# Nanobody replacements against a DUF739 domain-containing protein

The target was a DUF739 domain-containing protein from Eubacteriales.

Target sequence: MNKQLLQSYIVKYDGNQKNLAEALGISLSRLNAKMNCYGGAEFTQSEMAFIKARYGLGDEEFNQIFFANLVS

Starting nanobody, numbered sequentially along the chain: QVQLQESGGGLVQAGGSLRLSCAASGTGYIINLMGWYRQAPGKEREFVATITSGGTAVYADSVKGRFTISRDNAKNTVYLQMNSLKPEDTAVYYCAVTVRRIDDDDDSTDYWGQGTQVTVSS

Here is the predicted structure of the unmutated complex.
Amino acid sequence: MNKQLLQSYIVKYDGNQKNLAEALGISLSRLNAKMNCYGGAEFTQSEMAFIKARYGLGDEEFNQIFFANLVS
Amino acid sequence: QVQLQESGGGLVQAGGSLRLSCAASGTGYIINLMGWYRQAPGKEREFVATITSGGTAVYADSVKGRFTISRDNAKNTVYLQMNSLKPEDTAVYYCAVTVRRIDDDDDSTDYWGQGTQVTVSS
């Protein structure tokens, strides 16, 4: 996952991570864990779809955020 | 464990309407996101709509303005009102929920329904 790119969209559309966390129905700590992959934390398919729709991401932008390291 | 029961699918002529329902049951979980996905033959499953427990809805561009998602938190039931149906809306529609355990503040988990067929004839 490209954390930096996701953070740029969070700032642009929600202002901060807390607002995205509230929208997802999780704590800010939980969102941070998912973004940093702490303890195996990950976004579910439904959570990624919510973010895609909320921020109006195209397929390319979505893949760059959530699947950026498939080619590494 | 969470169980999902979808209903409301069927055959309808283009321009018609259908209303899908999905009731979630289970103990030990809090249901956060409820939503609908669809898969046409030979295609990948695609997002249709999702709604938060607070009632905020998001939609795929292909259905925006024609479909309306809603939920009844007291019944743990999500609805999809589908209007102005087109043949391209023909698919198996899956209910999906994102839950977390009441006694465990770890990762969210998705549960998926068995699917209900929607067929839109020209």
């Amino acid at each position: 996952m490209n954390k930096q790119l996701l953070q740029s969209y969070i700032v642009k559309y929600d202002g901060n991570q807390k607002n995205l966390a509230e929208a997802l129905g999780i704590s800010l700590s939980r969102l941070n864990a998912k973004m940093n992959c702490y303890g195996g934390a990950e976004f579910t398919q439904s959570e990624m779809a919510f973010i895609k729709a909320r921020y109006g991401l195209g397929d390319e932008e979505f893949n760059q955020i959530f699947f950026a390291n498939l080619v590494s | 464990q969470v169980q999902l029961q979808e209903s409301g699918g069927g055959l309808v002529q283009a321009g018609g309407s259908l209303r899908l329902s999905c009731a979630a049951s289970g103990t030990g979980y809090i249901i956060n996101l409820m939503g609908w996905y669809r898969q046409a033959p030979g295609k990948e499953r695609e997002f249709v709509a999702t709604i938060t427990s607070g009632g905020t809805a998001v939609y795929a561009d292909s259905v925006k303005g024609r479909f309306t998602i809603s939920r009844d938190n007291a019944k743990n039931t999500v609805y999809l009102q589908m209007n102005s149906l087109k043949p391209e809306d023909t698919a198996v529609y899956y209910c999906a929920v994102t839950v977390r355990r009441i006694d465990d503040d770890d990762d969210s988990t998705d549960y998926w329904g068995q699917g209900t067929q929607v067929t839109v004839s020209s």

All structures and binding changes here were computed, and none was observed experimentally.

## CDR3 and CDR1

The first candidate, D106->R + S108->T, gave a predicted gain over the starting design. Binder D106 had only grazed target R30, whereas the arginine packed against it and hydrogen-bonded to it through the backbone. In the same CDR3 loop, T108 kept the serine's hydrogen bond to target E47 and added one to K34. Either replacement could have helped, and both were carried forward in the new incumbent.

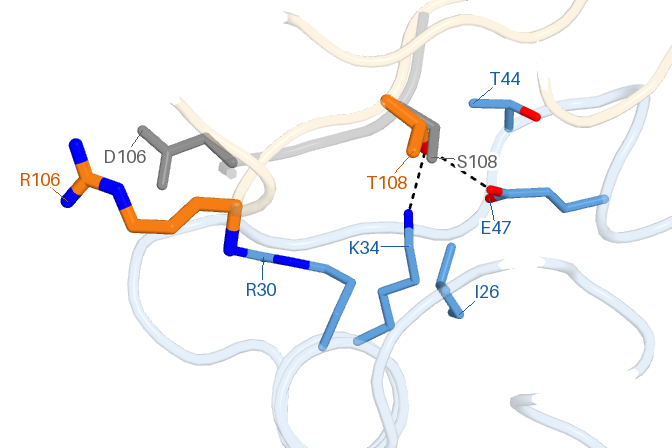
D106->R + S108->T near target R30, K34 and E47, with old side chains in gray, new ones in orange and target residues in blue. Throughout, dashed lines are the polar contacts of just the one model drawn; some don't hold up in repeat predictions, and the text doesn't count them.

N32->A brought a large predicted loss. In CDR1, the asparagine had hydrogen-bonded to the backbone of target G25, a bond that alanine's methyl group cannot make. The candidate could not be placed reliably on the target, which suggested that this small polar contact helped to position the binder. The incumbent stayed.

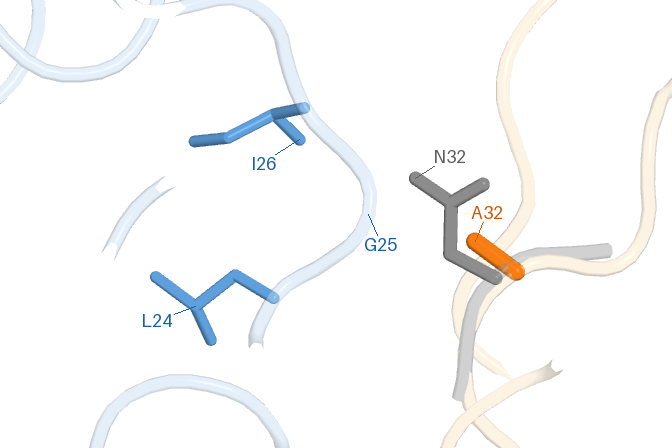
N32->A, laid onto the incumbent's pose beside target L24, G25 and I26.

## The face around target F50

T50->F + T52->I scored far below the incumbent. Both CDR2 threonines had packed against target F50, and after their replacement no dependable binding arrangement emerged. More hydrophobic side chains might seem suited to an aromatic ring, but the added bulk may not have fitted. Neither change could be blamed alone.

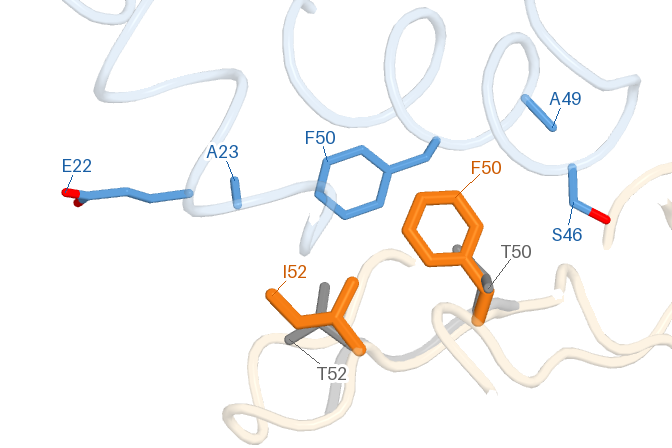
T50->F + T52->I, laid onto the incumbent's pose near target A23, A49 and F50.

With L33->T + T52->D, the prediction was a loss. The CDR1 leucine had rested against target S46, E47 and F50. In an altered pose, T33 packed on S46 and hydrogen-bonded to it and to the Q45 backbone, while binder D52 made no lasting contact. Both positions had left target F50, and the new polar bonds apparently did not make up for that.

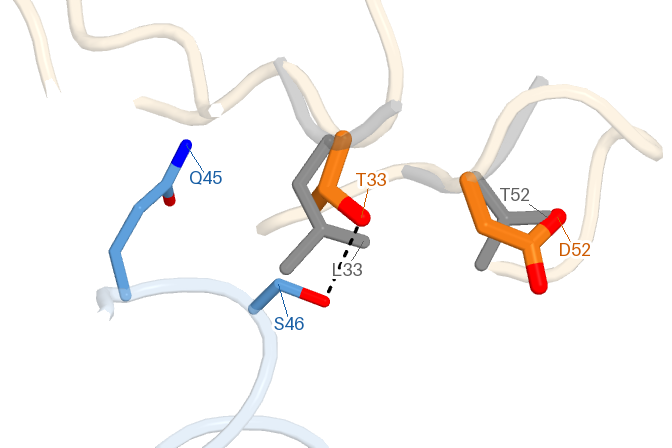
L33->T + T52->D near target Q45 and S46, with the old binder laid onto the new pose.

T50->A scored about level with the incumbent, which was retained. The alanine only brushed target F50, where threonine had packed against it, and binder R106 lost its backbone hydrogen bond to target R30. The threonine's hydroxyl and extra methyl group therefore seemed to contribute little.

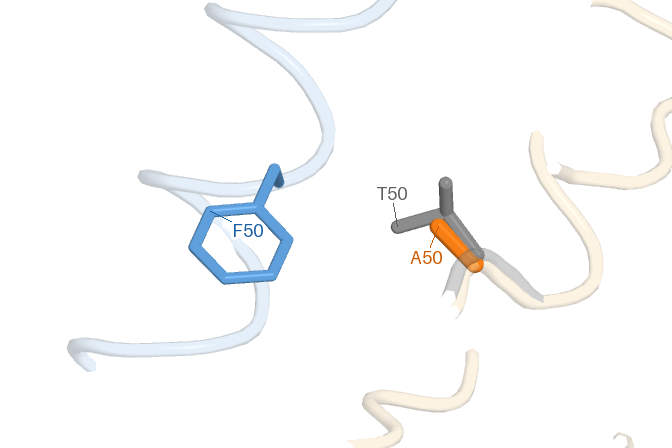
T50->A beside target F50.

A large predicted loss followed V58->F + Y59->K. In CDR2, V58 had lain against target F50, A53 and R54, while Y59 had only skimmed A53. No trustworthy pose was found for the candidate. A phenyl ring may have crowded the valine's place against the helix, although the lysine's effect could not be separated out.

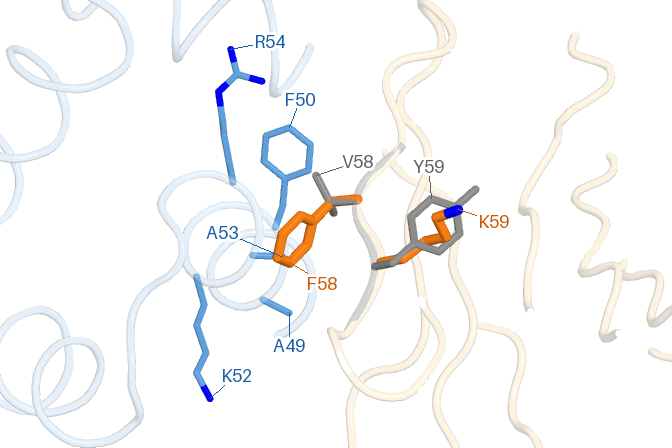
V58->F + Y59->K, laid onto the incumbent's pose near target F50, A53 and R54.

T50->Y + T108->E fell far below the incumbent in the prediction. The binder threonines had respectively packed on target F50 and hydrogen-bonded to K34 and E47, and without them the placement was uncertain. This was another failure involving an aromatic at binder position 50, consistent with limited room. The glutamate could also have been repelled by target E47.

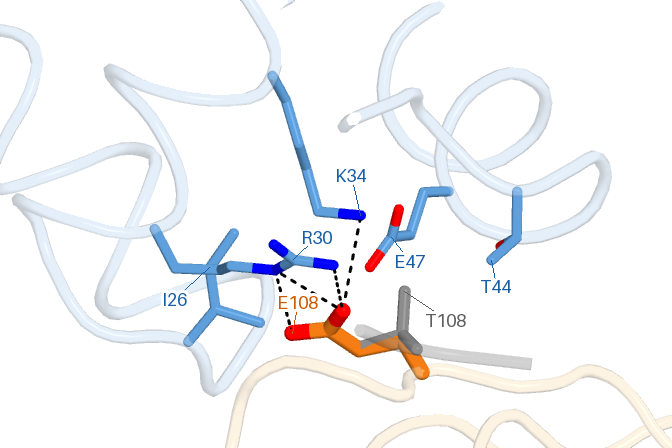
T108->E near target R30, K34 and E47.

## Target T44 to E47 and the G25 loop

For N32->R + D110->H, the computed result was a large loss. Binder N32 had bonded to the target G25 backbone. D110, in CDR3, had packed on target T44 and hydrogen-bonded to T44, S46 and the backbone of Q45 and S46. A carboxylate is well suited to the hydroxyls and backbone amides at the start of a helix, and histidine would be a poor stand-in. The candidate found no reliable pose, though the change at position 32 might have been enough to cause that.

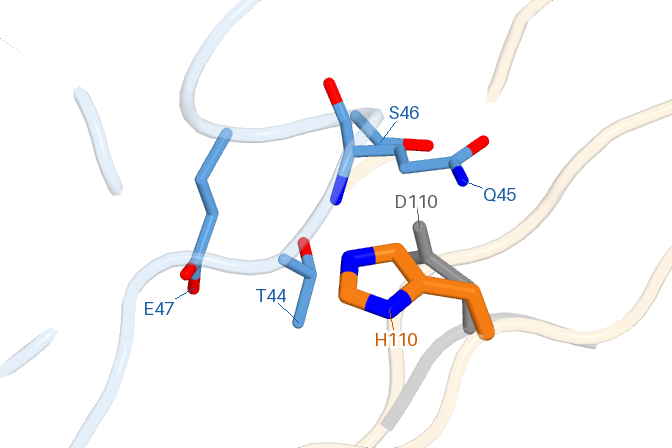
D110->H, laid onto the incumbent's pose beside target T44, Q45, S46 and E47.

L33->E + T98->S also scored far below the incumbent. Binder L33 had covered target S46, E47 and F50, and T98 in CDR3 had packed on E47. No convincing complex was obtained. Placing a negative charge between an acidic residue and an aromatic ring was a plausible cause, with the loss of the threonine's methyl group another possible contributor.

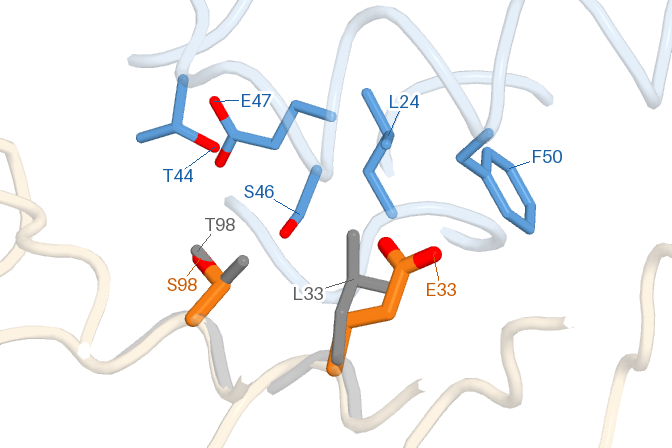
L33->E + T98->S, laid onto the incumbent's pose near target S46, E47 and F50.

V58->S + D110->K produced a large predicted loss. Serine offered less nonpolar surface for the valine's contacts with target F50, A53 and R54. Lysine reversed the aspartate's charge and could not accept its hydrogen bonds from target T44 to S46. Either might have explained why the binder no longer had a well-defined position.

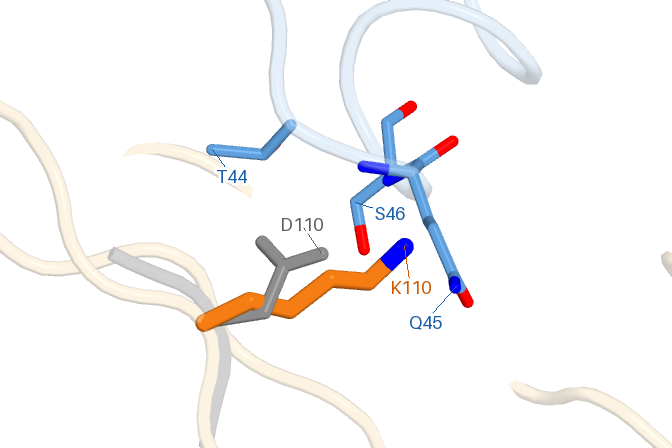
D110->K, laid onto the incumbent's pose beside target T44, Q45 and S46.

The candidate N32->I + T50->S scored far below the incumbent. The original residues had bonded to the target G25 backbone and packed on target F50, respectively, and no new contacts could be assigned with confidence. Since binder position 50 had tolerated alanine, suspicion fell mainly on the isoleucine, whose side chain cannot hydrogen-bond.

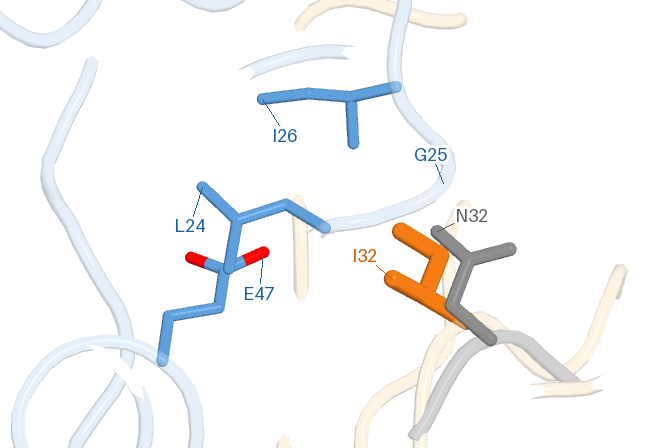
N32->I, laid onto the incumbent's pose near target L24, G25 and I26.

## Target R54, R30 and the CDR1 contacts

T56->E + D105->G yielded a large predicted gain. In CDR2, T56 had hardly reached target R54, but the longer, negatively charged glutamate formed a salt bridge with it. In CDR3, G105 gave up the aspartate's backbone hydrogen bond to target R30 and remained only in light contact.

Elsewhere, binder D107 formed a salt bridge with R30, as it had in the starting design, and N32 added packing on target G25 and a hydrogen bond to the L24 backbone. The new charge pair at R54 offered one explanation, and glycine's flexibility may have let CDR3 settle differently. Both replacements passed into the new incumbent.

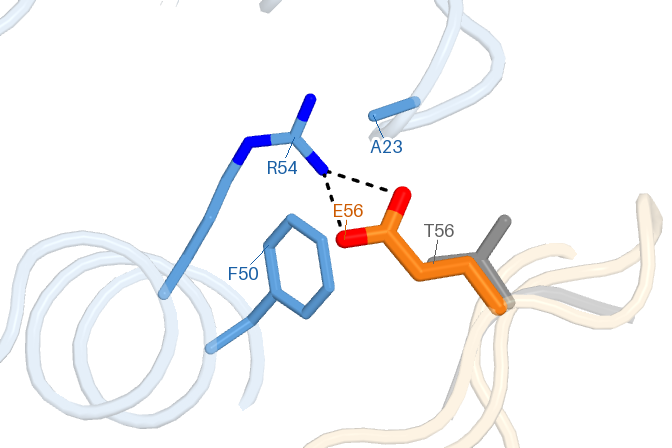
T56->E near target A23, F50 and R54.

N32->S + L33->W led to a large predicted loss. Binder N32 had by then been bonding to the backbone of both target L24 and G25, beside L33 on S46, E47 and F50. The candidate lacked a credible pose. Serine may have been too short to replace the amide, tryptophan too large for the leucine's space, or both.

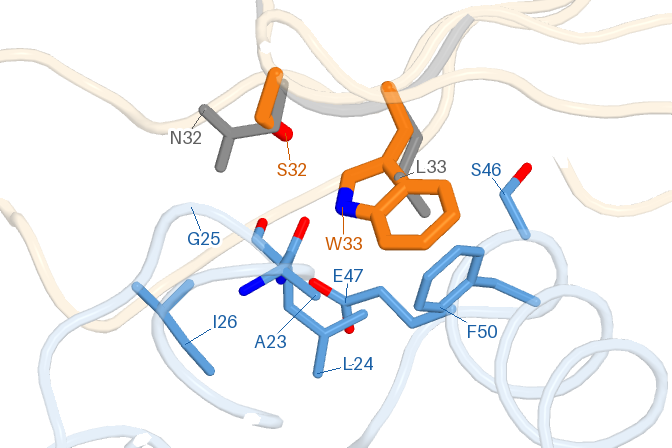
N32->S + L33->W, laid onto the incumbent's pose near target L24, G25, E47 and F50.

N32->Y + T108->Y scored far below the incumbent. The binder moved to a different pose, in which Y32 packed on target K3 and Q4 and Y108 made only glancing contact with K3, Q17, M35 and N36. The earlier hydrogen bonds to target L24, G25, K34 and E47 were gone. Large rings probably could not be accommodated at one or both of these compact polar positions.

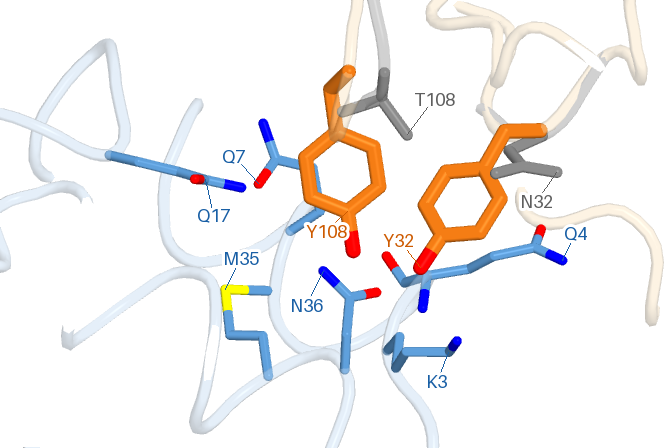
N32->Y + T108->Y near target K3, Q4, Q17, M35 and N36, with the old binder laid onto the new pose.

E56->D + D107->N registered a predicted loss. Binder D56 kept its charge but, being shorter, no longer held the salt bridge to target R54. N107 kept roughly its size but lost its charge, exchanging the salt bridge to target R30 for packing on A41. Binder L33 also came away from target S46. The contacts suggested a need for reach at one site and charge at the other, though the cost could not be divided between them.

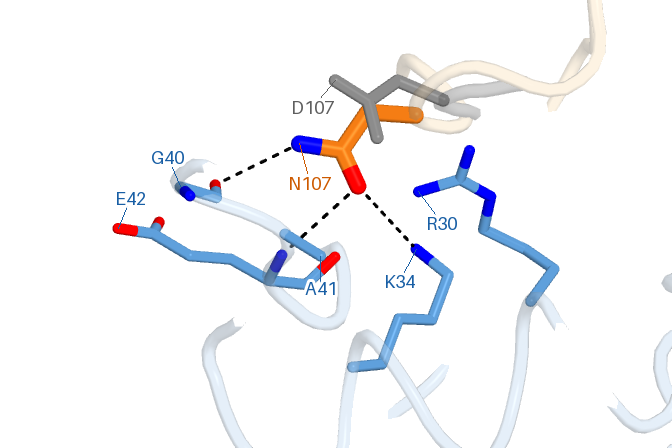
D107->N near target R30, K34, A41 and E42.

## CDR2 and CDR3

T52->Y on its own caused a large predicted loss. The threonine had packed against target F50, and with tyrosine the model could not settle on a pose. The ring was probably too large for this site. Together with the earlier isoleucine and aspartate candidates, this pointed to a preference for a compact, uncharged side chain.

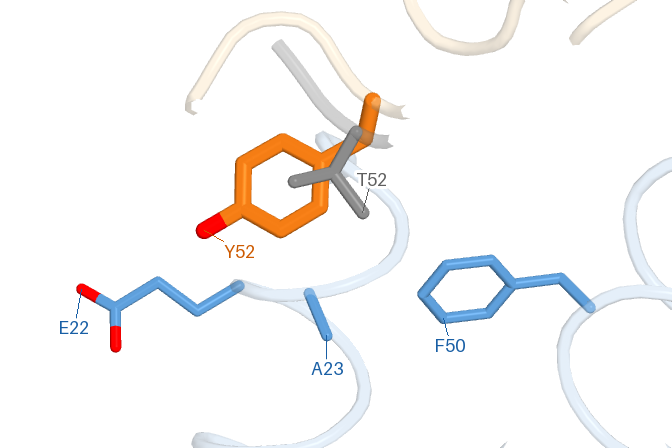
T52->Y, laid onto the incumbent's pose near target E22, A23 and F50.

I102->P scored above the incumbent and took its place. Neither isoleucine nor proline made a sustained target contact from this CDR3 position. However, binder D104 gained a hydrogen bond to target S27 and a backbone hydrogen bond to R30, and E56 began to pack on target F50. Proline restricts the backbone and may have favored a loop shape that presented D104 to the target, although direct contacts did not explain the predicted gain.

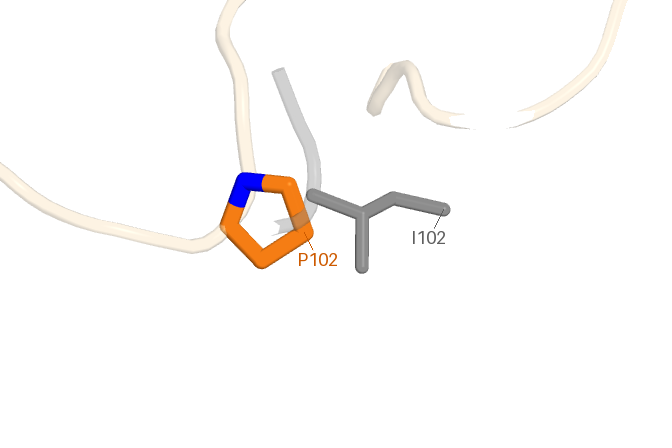
I102->P, with no target residue close enough to be drawn.

## The whole interface

The best design carried T56->E + I102->P + D105->G + D106->R + S108->T. It scored far above the starting design, and its interface was predicted with confidence.

Final sequence: QVQLQESGGGLVQAGGSLRLSCAASGTGYIINLMGWYRQAPGKEREFVATITSGGEAVYADSVKGRFTISRDNAKNTVYLQMNSLKPEDTAVYYCAVTVRRPDDGRDTTDYWGQGTQVTVSS

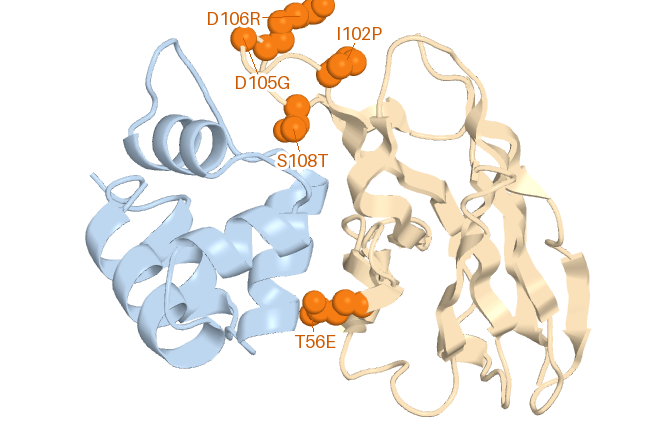
The final complex, with the target in pale blue, the binder in pale orange and side chains that differed from the start as orange spheres.

Around target F50, the predictions favored modest, uncharged side chains: binder L33, T50, T52 and V58, with alanine tolerated at position 50. Framework residues extended this surface, with Y37 and F47 on target A49, F47 also on A53, and W112 on Q45. Binder Y37 also hydrogen-bonded to target S46, and T98 packed on E47.

The polar contacts appeared to need particular lengths and charges. The predictions favored asparagine at binder position 32 for the target L24 and G25 backbone, aspartate at 110 for target T44 to S46, and a small hydroxyl-bearing residue at 108 for K34 and E47. Acidic residues suited the target's positive charges, with binder E56 reaching R54 and D107 pairing with both R30 and K34 in the final model. In CDR3, binder R100 bonded to the target G25 backbone and D104 to S27 and R30, with proline at 102 possibly shaping the loop.

The predictions argued against aromatic bulk at the close-packed binder positions, especially 52, and against replacing N32. With less certainty, because those changes came in pairs, they also disfavored charges against target F50, any replacement tried for binder D110, and shortening or neutralizing the acids that met the target's arginines.